# Designing a minibinder against a DsbD N-terminal domain-containing protein

The target is the thiol:disulfide interchange protein DsbD N-terminal domain-containing protein from Phaeodactylibacter sp.

Target sequence: MKKSYTTLFFVLSILAAGAQPAETPVQWSFTVKEAGEGQFDLLFTADIAPGWYLYSQHLGEDGPIPTTIGFYESGDYELLGATEEDGPKVEGMDDLFGMYITKYKKQAVFTQRIKAGEGLQKVAGYVEFMTCDEEKCLPPTEVEFTFSFKE

Starting binder: GLNPPENKEAEKEIEKLKEKQEEIRKKMLKYLKKRKSGKISEEEFKEIFGNFLDQLFPIKKAIKELEEAMQ

Structure prediction before any mutation:
Amino acid sequence: MKKSYTTLFFVLSILAAGAQPAETPVQWSFTVKEAGEGQFDLLFTADIAPGWYLYSQHLGEDGPIPTTIGFYESGDYELLGATEEDGPKVEGMDDLFGMYITKYKKQAVFTQRIKAGEGLQKVAGYVEFMTCDEEKCLPPTEVEFTFSFKE
Amino acid sequence: GLNPPENKEAEKEIEKLKEKQEEIRKKMLKYLKKRKSGKISEEEFKEIFGNFLDQLFPIKKAIKELEEAMQ
Repeated sequence: MKKSYTTLFFVLSILAAGAQPAETPVQWSFTVKEAGEGQFDLLFTADIAPGWYLYSQHLGEDGPIPTTIGFYESGDYELLGATEEDGPKVEGMDDLFGMYITKYKKQAVFTQRIKAGEGLQKVAGYVEFMTCDEEKCLPPTEVEFTFSFKE
Repeated sequence: GLNPPENKEAEKEIEKLKEKQEEIRKKMLKYLKKRKSGKISEEEFKEIFGNFLDQLFPIKKAIKELEEAMQ
């Protein structure tokens, strides 16, 4: 049975939740924006405490643990293109790792476009990331996410 | 600032500390490669990688303090 996705498919306020400690220097929030024609932008927003950094997805092999957004397999949607990243960027030679590094202060937003298939009910996965200040790094951490699609 | 003999002594110490950092970074690289190839568990990797970071930060701090004293 084929269902047409109409322009009236209104994925109202997607409930996105992550399980993370309340007192970490990086707080994640997850939101969805409709992009039309059955497409959605999944936004992964990192709010970064003063003095802390979050690393880019795009680092050299020798560096800190890059931000990685992984999606659990499902036949109900398709990832379109790469995850884009944006935010107040700090780039340069990093004294701790001795290499050129791209990192963010204050906030970083990662955006993944998807194409919803018929019957899509959720998109779930994880964000792995590492954060450091001038004196320490926290261990690499994962935060799980779930985007719920109603109707 | 430090006088000229003290500056030269500080510069020698900074060089030794930077050599130590590079040695630690080379060890970190080995474990990053083992993680990517699946030859080490995630739990073991996080512990070992964290230990290397714990070694790097005091060295970074010591270098910074020496550089500030020279200014």

All structures and outcomes here are computed predictions, and none has been tested by experiment.

## Phe57Glu

What happens when an acid replaces this aromatic residue in the binder's second helix?

Result: Binding is predicted to be far weaker. Phe57 rests against the target's Leu96 and the loop from Glu134 to Cys137, while glutamate reaches only Lys136. Lost nonpolar surface and a negative charge beside an acidic loop probably both hurt. The starting design remains the incumbent.

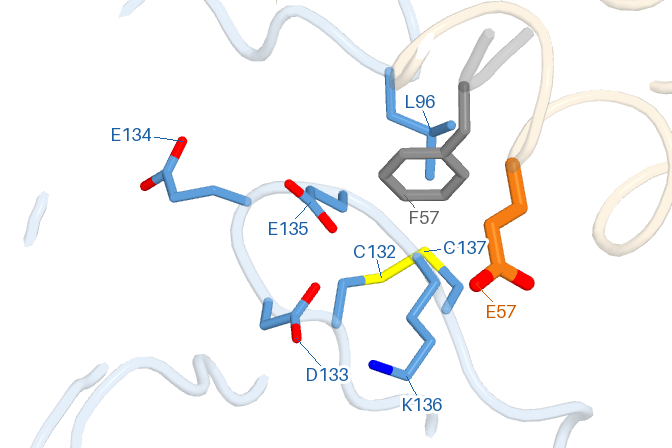
Phe57Glu near target Leu96 and Cys132 to Cys137, with the old side chain gray, the new one orange and target residues blue. The close-ups each come from a single predicted structure, whose polar contacts are dashed; the text follows the consensus of the predictions, so the two can differ.

## Gln21Glu

Does it matter if this amide in the binder's first helix becomes an acid?

Result: The replacement is predicted to be strongly deleterious and is dropped. Gln21 only grazes the target's Asp95. With glutamate, the model cannot place the binder reliably, so repulsion from Asp95 is only a plausible explanation.

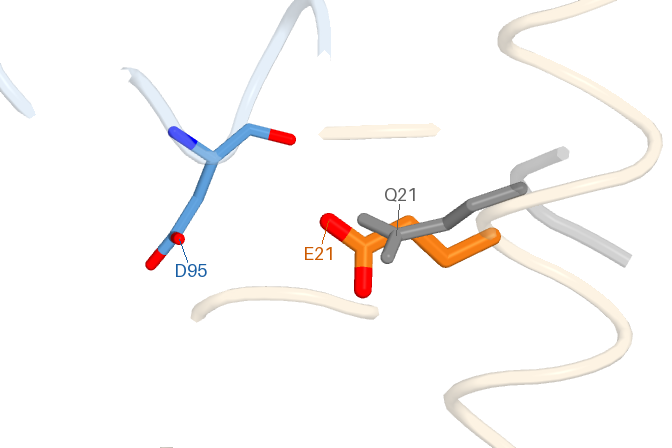
Gln21Glu beside target Asp95.

## Leu29Ile and Arg35Lys

How do two conservative replacements in the first helix fare?

Result: Together they are predicted to diminish binding, and neither is kept. Ile29 touches the target's Asp62 as leucine does, but Lys35 loses arginine's salt bridge to target Glu128, and binder Phe49 leaves target Ile65. Lysine's shorter reach may be responsible, though this step cannot separate the two.

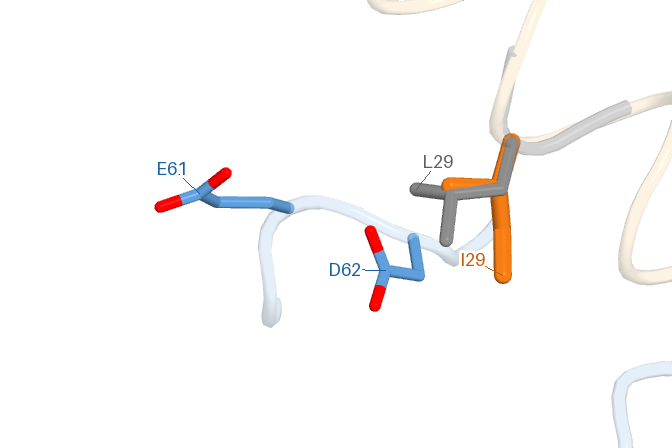
Leu29Ile beside target Glu61 and Asp62.

## Leu32Lys and Gly50Thr

What comes of a lysine in the first helix and a threonine in the second?

Result: The pair is predicted to boost binding greatly and becomes the incumbent. Leu32 merely leans on the target's Asp62, whereas Lys32 hydrogen-bonds to the backbone of Glu61, Gly63 and Pro64. An amino group suits the carbonyls of an acidic loop. Thr50 meets target Pro139, where glycine has no lasting contact. Either or both could account for the gain.

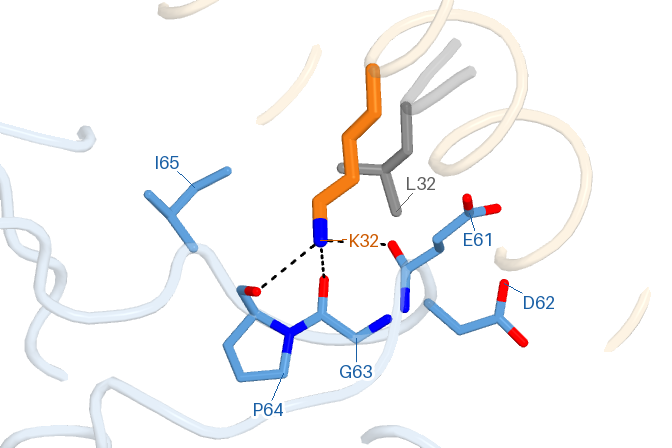
Leu32Lys along the target loop from Glu61 to Ile65.

## Phe57Met

Can a flexible nonpolar chain stand in for the ring in the second helix?

Result: The replacement is predicted to be neutral, so the incumbent stays. Methionine gives up the target's Cys137 but still covers Leu96 and Glu134 to Lys136. Nonpolar bulk seems to matter more here than aromaticity.

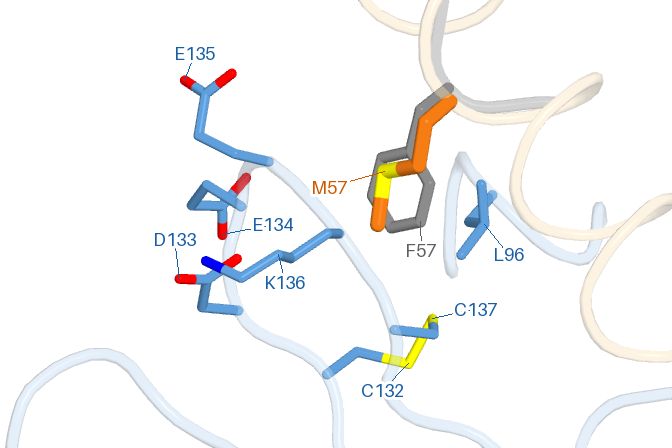
Phe57Met near target Leu96 and Cys132 to Cys137.

## Leu29Arg

What does another positive charge in the first helix do?

Result: Predicted binding is essentially unchanged, and Leu29 stays. Arginine trades leucine's contact with the target's Glu61 for a salt bridge to Asp62. An exposed ion pair may barely repay the cost of shedding water.

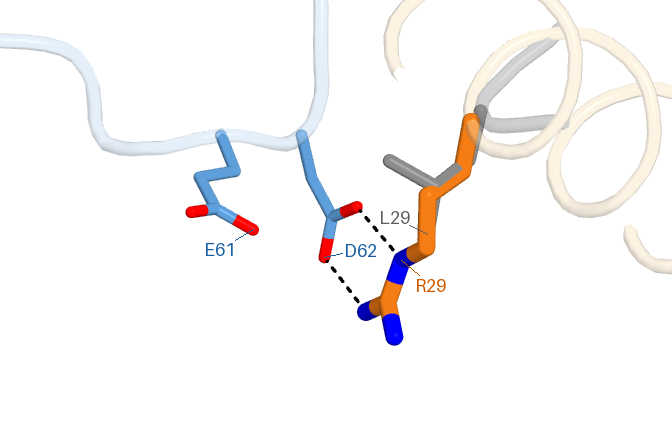
Leu29Arg beside target Glu61 and Asp62.

## Gln21Arg

How does the first helix fare with a basic residue at position 21?

Result: This design is predicted to bind more tightly and becomes the incumbent. Glutamine only brushes the target's Asp95 and Leu96; arginine hydrogen-bonds to the Asp95 backbone and lies against Phe97 and Gly98. Binder Arg25 shifts too, exchanging backbone bonds at target Asp95 and Leu96 for one at Gly98 and a salt bridge to Asp62. Given the glutamate outcome, both charge and reach probably count.

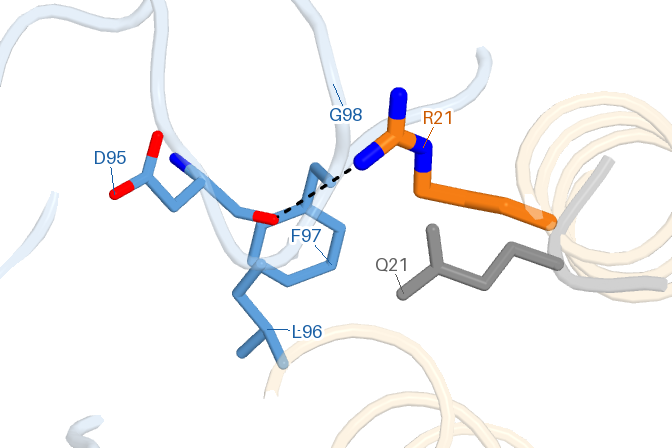
Gln21Arg beside target Asp95 to Gly98.

## Lys32Leu and Arg35Glu

What if the first helix regains its leucine and takes on an acid?

Result: The combination is predicted to be highly deleterious and is discarded. Leu32 keeps contact with the target's Ile65 but cannot make lysine's hydrogen bonds. Glu35 loses the salt bridge to target Glu128 and finds no stable partner. Both changes make the binder more negative opposite an acidic surface, and their shares of the loss are unknown.

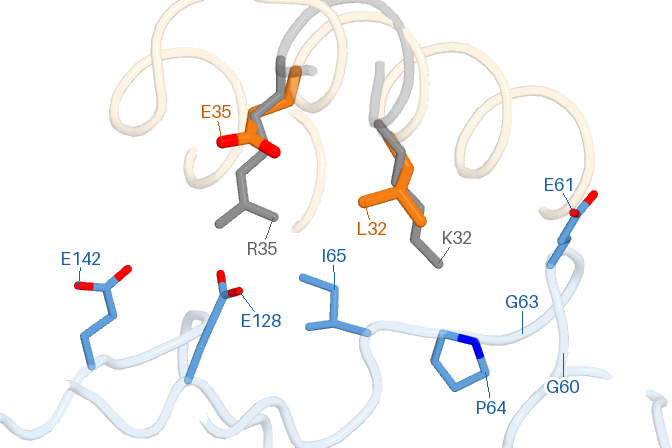
Lys32Leu and Arg35Glu with the target loop around Gly63, plus Glu128 and Glu142.

## Lys60His

Can histidine do lysine's job in the second helix?

Result: Weaker binding is predicted, so Lys60 stays. Histidine still touches the target's Asp95 and Leu96, but the salt bridge and backbone hydrogen bond to Glu134 disappear. Being shorter and mostly uncharged, it probably cannot hold that acid.

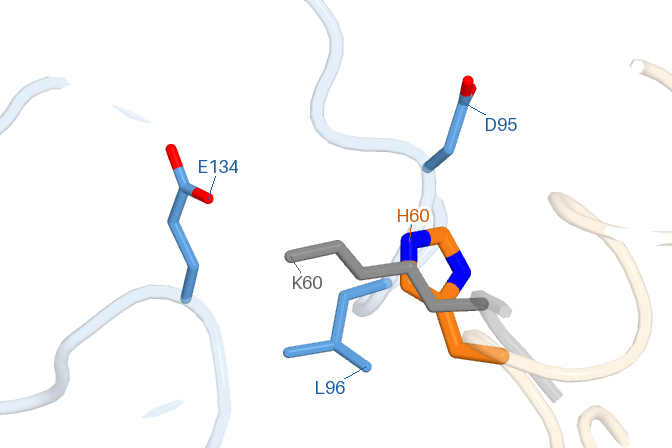
Lys60His near target Asp95, Leu96 and Glu134.

## Arg25Lys and Leu56Trp

What follows from a smaller base in the first helix and a large ring in the second?

Result: The design is predicted to bind much more weakly, and the incumbent stands. Lys25 retains the salt bridge to the target's Asp62 and its hold on Phe97, but loses Gly98 and Met99. Trp56 touches target Asp95 and Leu96, where leucine touches Leu96 and Phe97. Binder Arg21 also slips off target Phe97 and Gly98. Tryptophan may crowd this loop, but it is not tested alone.

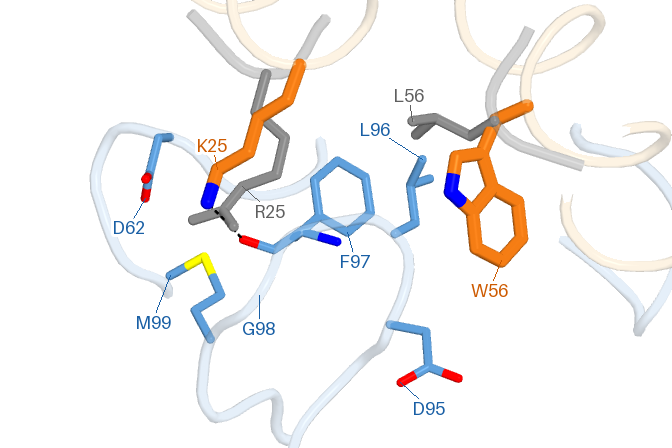
Arg25Lys and Leu56Trp near target Asp62 and Asp95 to Met99.

## Lys32Arg

Does it matter which basic residue occupies this first-helix site?

Result: The swap is predicted to be neutral and is not adopted. Arginine loses the backbone bond to the target's Pro64 but keeps those to Glu61 and Gly63. Either long, positive donor appears to serve.

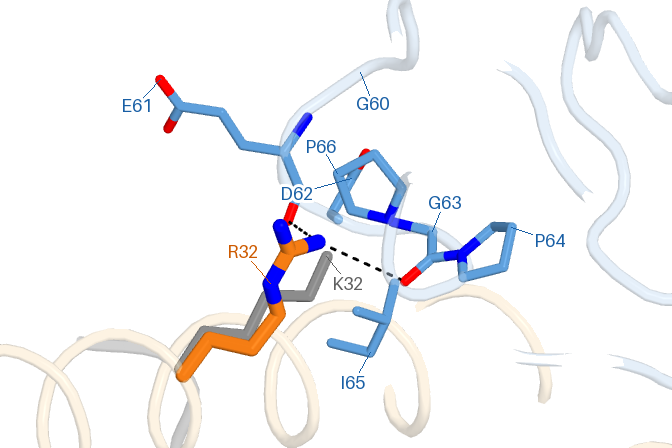
Lys32Arg along target Gly60 to Pro66.

## Leu53Pro

What does proline do within the second helix?

Result: Little change in binding is predicted, and Leu53 is retained. Leucine touches the target's Phe97, Met130 and Cys137, while proline touches only Cys137. Binder Phe49 picks up target Met130, perhaps compensating. Proline usually strains a helix, and the contacts do not fully explain this tolerance.

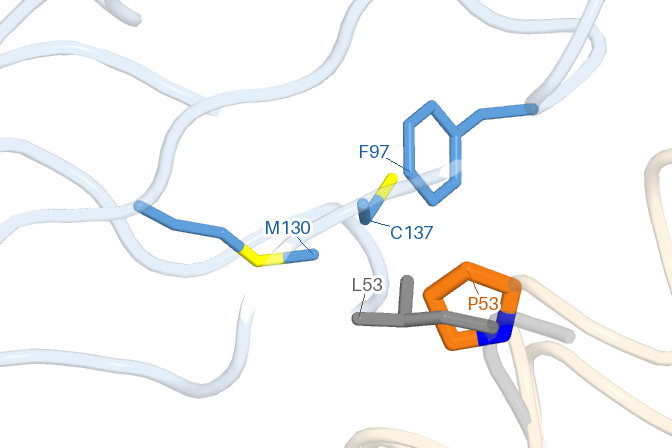
Leu53Pro near target Phe97, Met130 and Cys137.

## Lys46Leu and Phe57Tyr

How does the second helix respond to losing a charge and gaining a hydroxyl?

Result: The pair is predicted to be neutral, leaving the incumbent in place. Leu46 exchanges a salt bridge with the target's Glu142 for contact with Pro140. Tyr57 preserves phenylalanine's contacts and adds backbone hydrogen bonds to target Asp133 and Lys136, while binder Lys60 loses its backbone bond to target Glu134. Gains and losses may cancel.

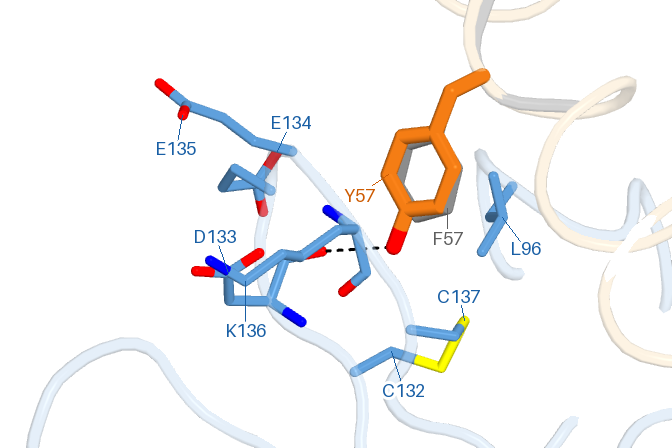
Phe57Tyr near target Leu96 and Cys132 to Cys137.

## Arg35Asn and Thr50Ile

What about a short amide in the first helix with a nonpolar branch in the second?

Result: These replacements are predicted to diminish binding sharply and are set aside. Ile50 extends threonine's contact with the target's Pro139 across Cys137 to Pro140. However, Asn35 loses the bridge to target Glu128, and binder Arg21 loses its hold on the Asp95 loop. The missing arginine is a reasonable suspect, though isoleucine's bulk could also shift the binder.

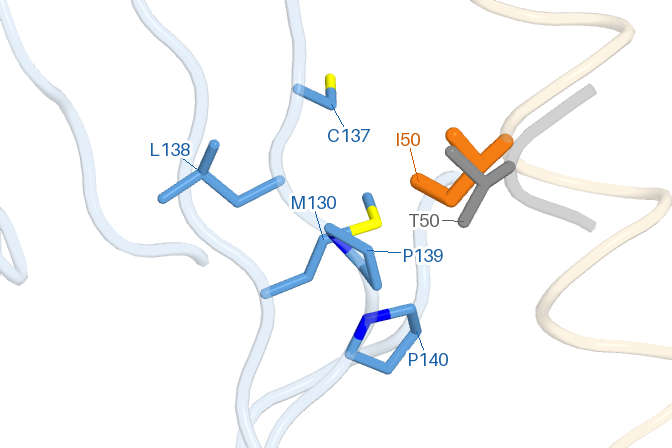
Thr50Ile near target Met130 and Cys137 to Pro140.

## Glu22Leu and Phe57Met

What happens when methionine returns to the second helix alongside a new leucine in the first?

Result: Binding is predicted to stay about level, and neither is kept. Position 22 has no persistent target contact as either residue. Met57 again preserves phenylalanine's contacts except target Cys137, consistent with its neutral prediction alone.

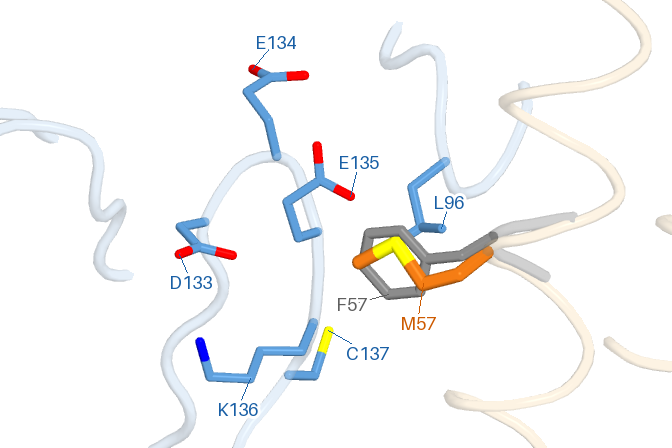
Phe57Met near target Leu96 and Asp133 to Cys137.

## Leu29Gln and Phe49Asp

How does the binder fare with a nonpolar residue turned polar in each helix?

Result: Far weaker binding is predicted, so the incumbent holds. Gln29 hydrogen-bonds to the target's Asp62, which leucine only touches. Phe49 covers target Ile65 and Pro140, whereas aspartate scarcely reaches Ile65 and Met130. Since position 29 tolerates arginine, putting an acid at this nonpolar patch is the likelier cause, though it is not isolated.

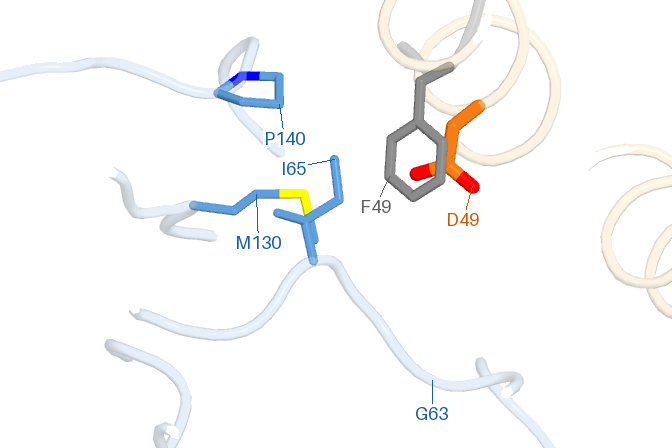
Phe49Asp near target Gly63, Ile65, Met130 and Pro140.

## Arg25Ile

Does this first-helix position need its charge?

Result: The replacement is predicted to be neutral, and Arg25 stays. Isoleucine forfeits arginine's salt bridge and hydrogen bonds yet still nestles against the target's Asp62, Phe97 and Met99. Covering that surface may matter more than bonding to it.

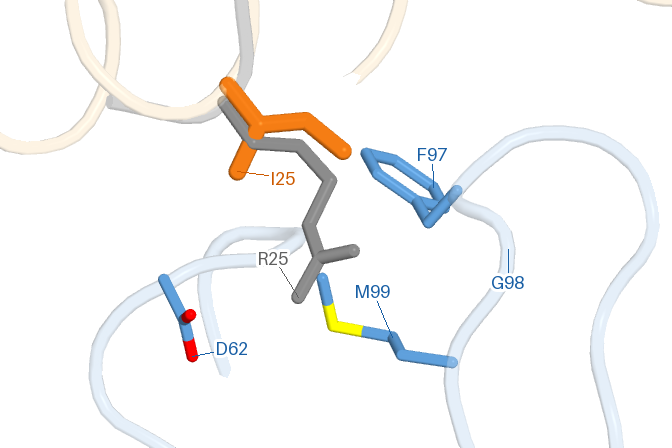
Arg25Ile near target Asp62 and Phe97 to Met99.

## What this target wants

The best design carries Gln21Arg, Leu32Lys and Gly50Thr. It has a confidently modelled interface and is predicted to bind far more tightly than the start.

Final binder: GLNPPENKEAEKEIEKLKEKREEIRKKMLKYKKKRKSGKISEEEFKEIFTNFLDQLFPIKKAIKELEEAMQ

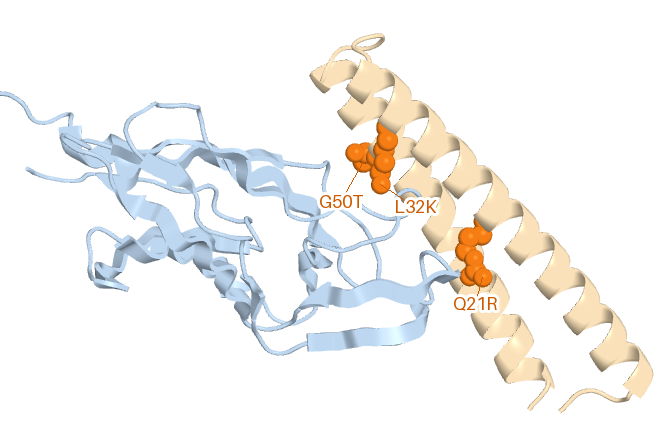
The final complex, with the target pale blue, the binder pale orange and side chains that differ from the start as orange spheres.

The predictions favor long, positive side chains facing the target's acidic regions: Arg21 at the Asp95 loop, lysine or arginine at binder position 32 by the Glu61 loop, and Lys60 at Glu134. Arg35, opposite target Glu128, also looks worth keeping, although it is only ever replaced alongside another residue.

They also favor nonpolar cover, with binder Phe49 over target Ile65 and Pro140, and phenylalanine, methionine or probably tyrosine at binder position 57. Binder Leu56 against target Leu96 and Phe97, and Thr50 against target Pro139, are reasonable choices whose separate effects are unknown. Binder positions 25, 29 and 53 each tolerate a very different side chain.

The predictions argue against acids at binder positions 21 and 57 and histidine at 60. From paired replacements, and so less certainly, they also argue against acids at 35 and 49 and tryptophan at 56.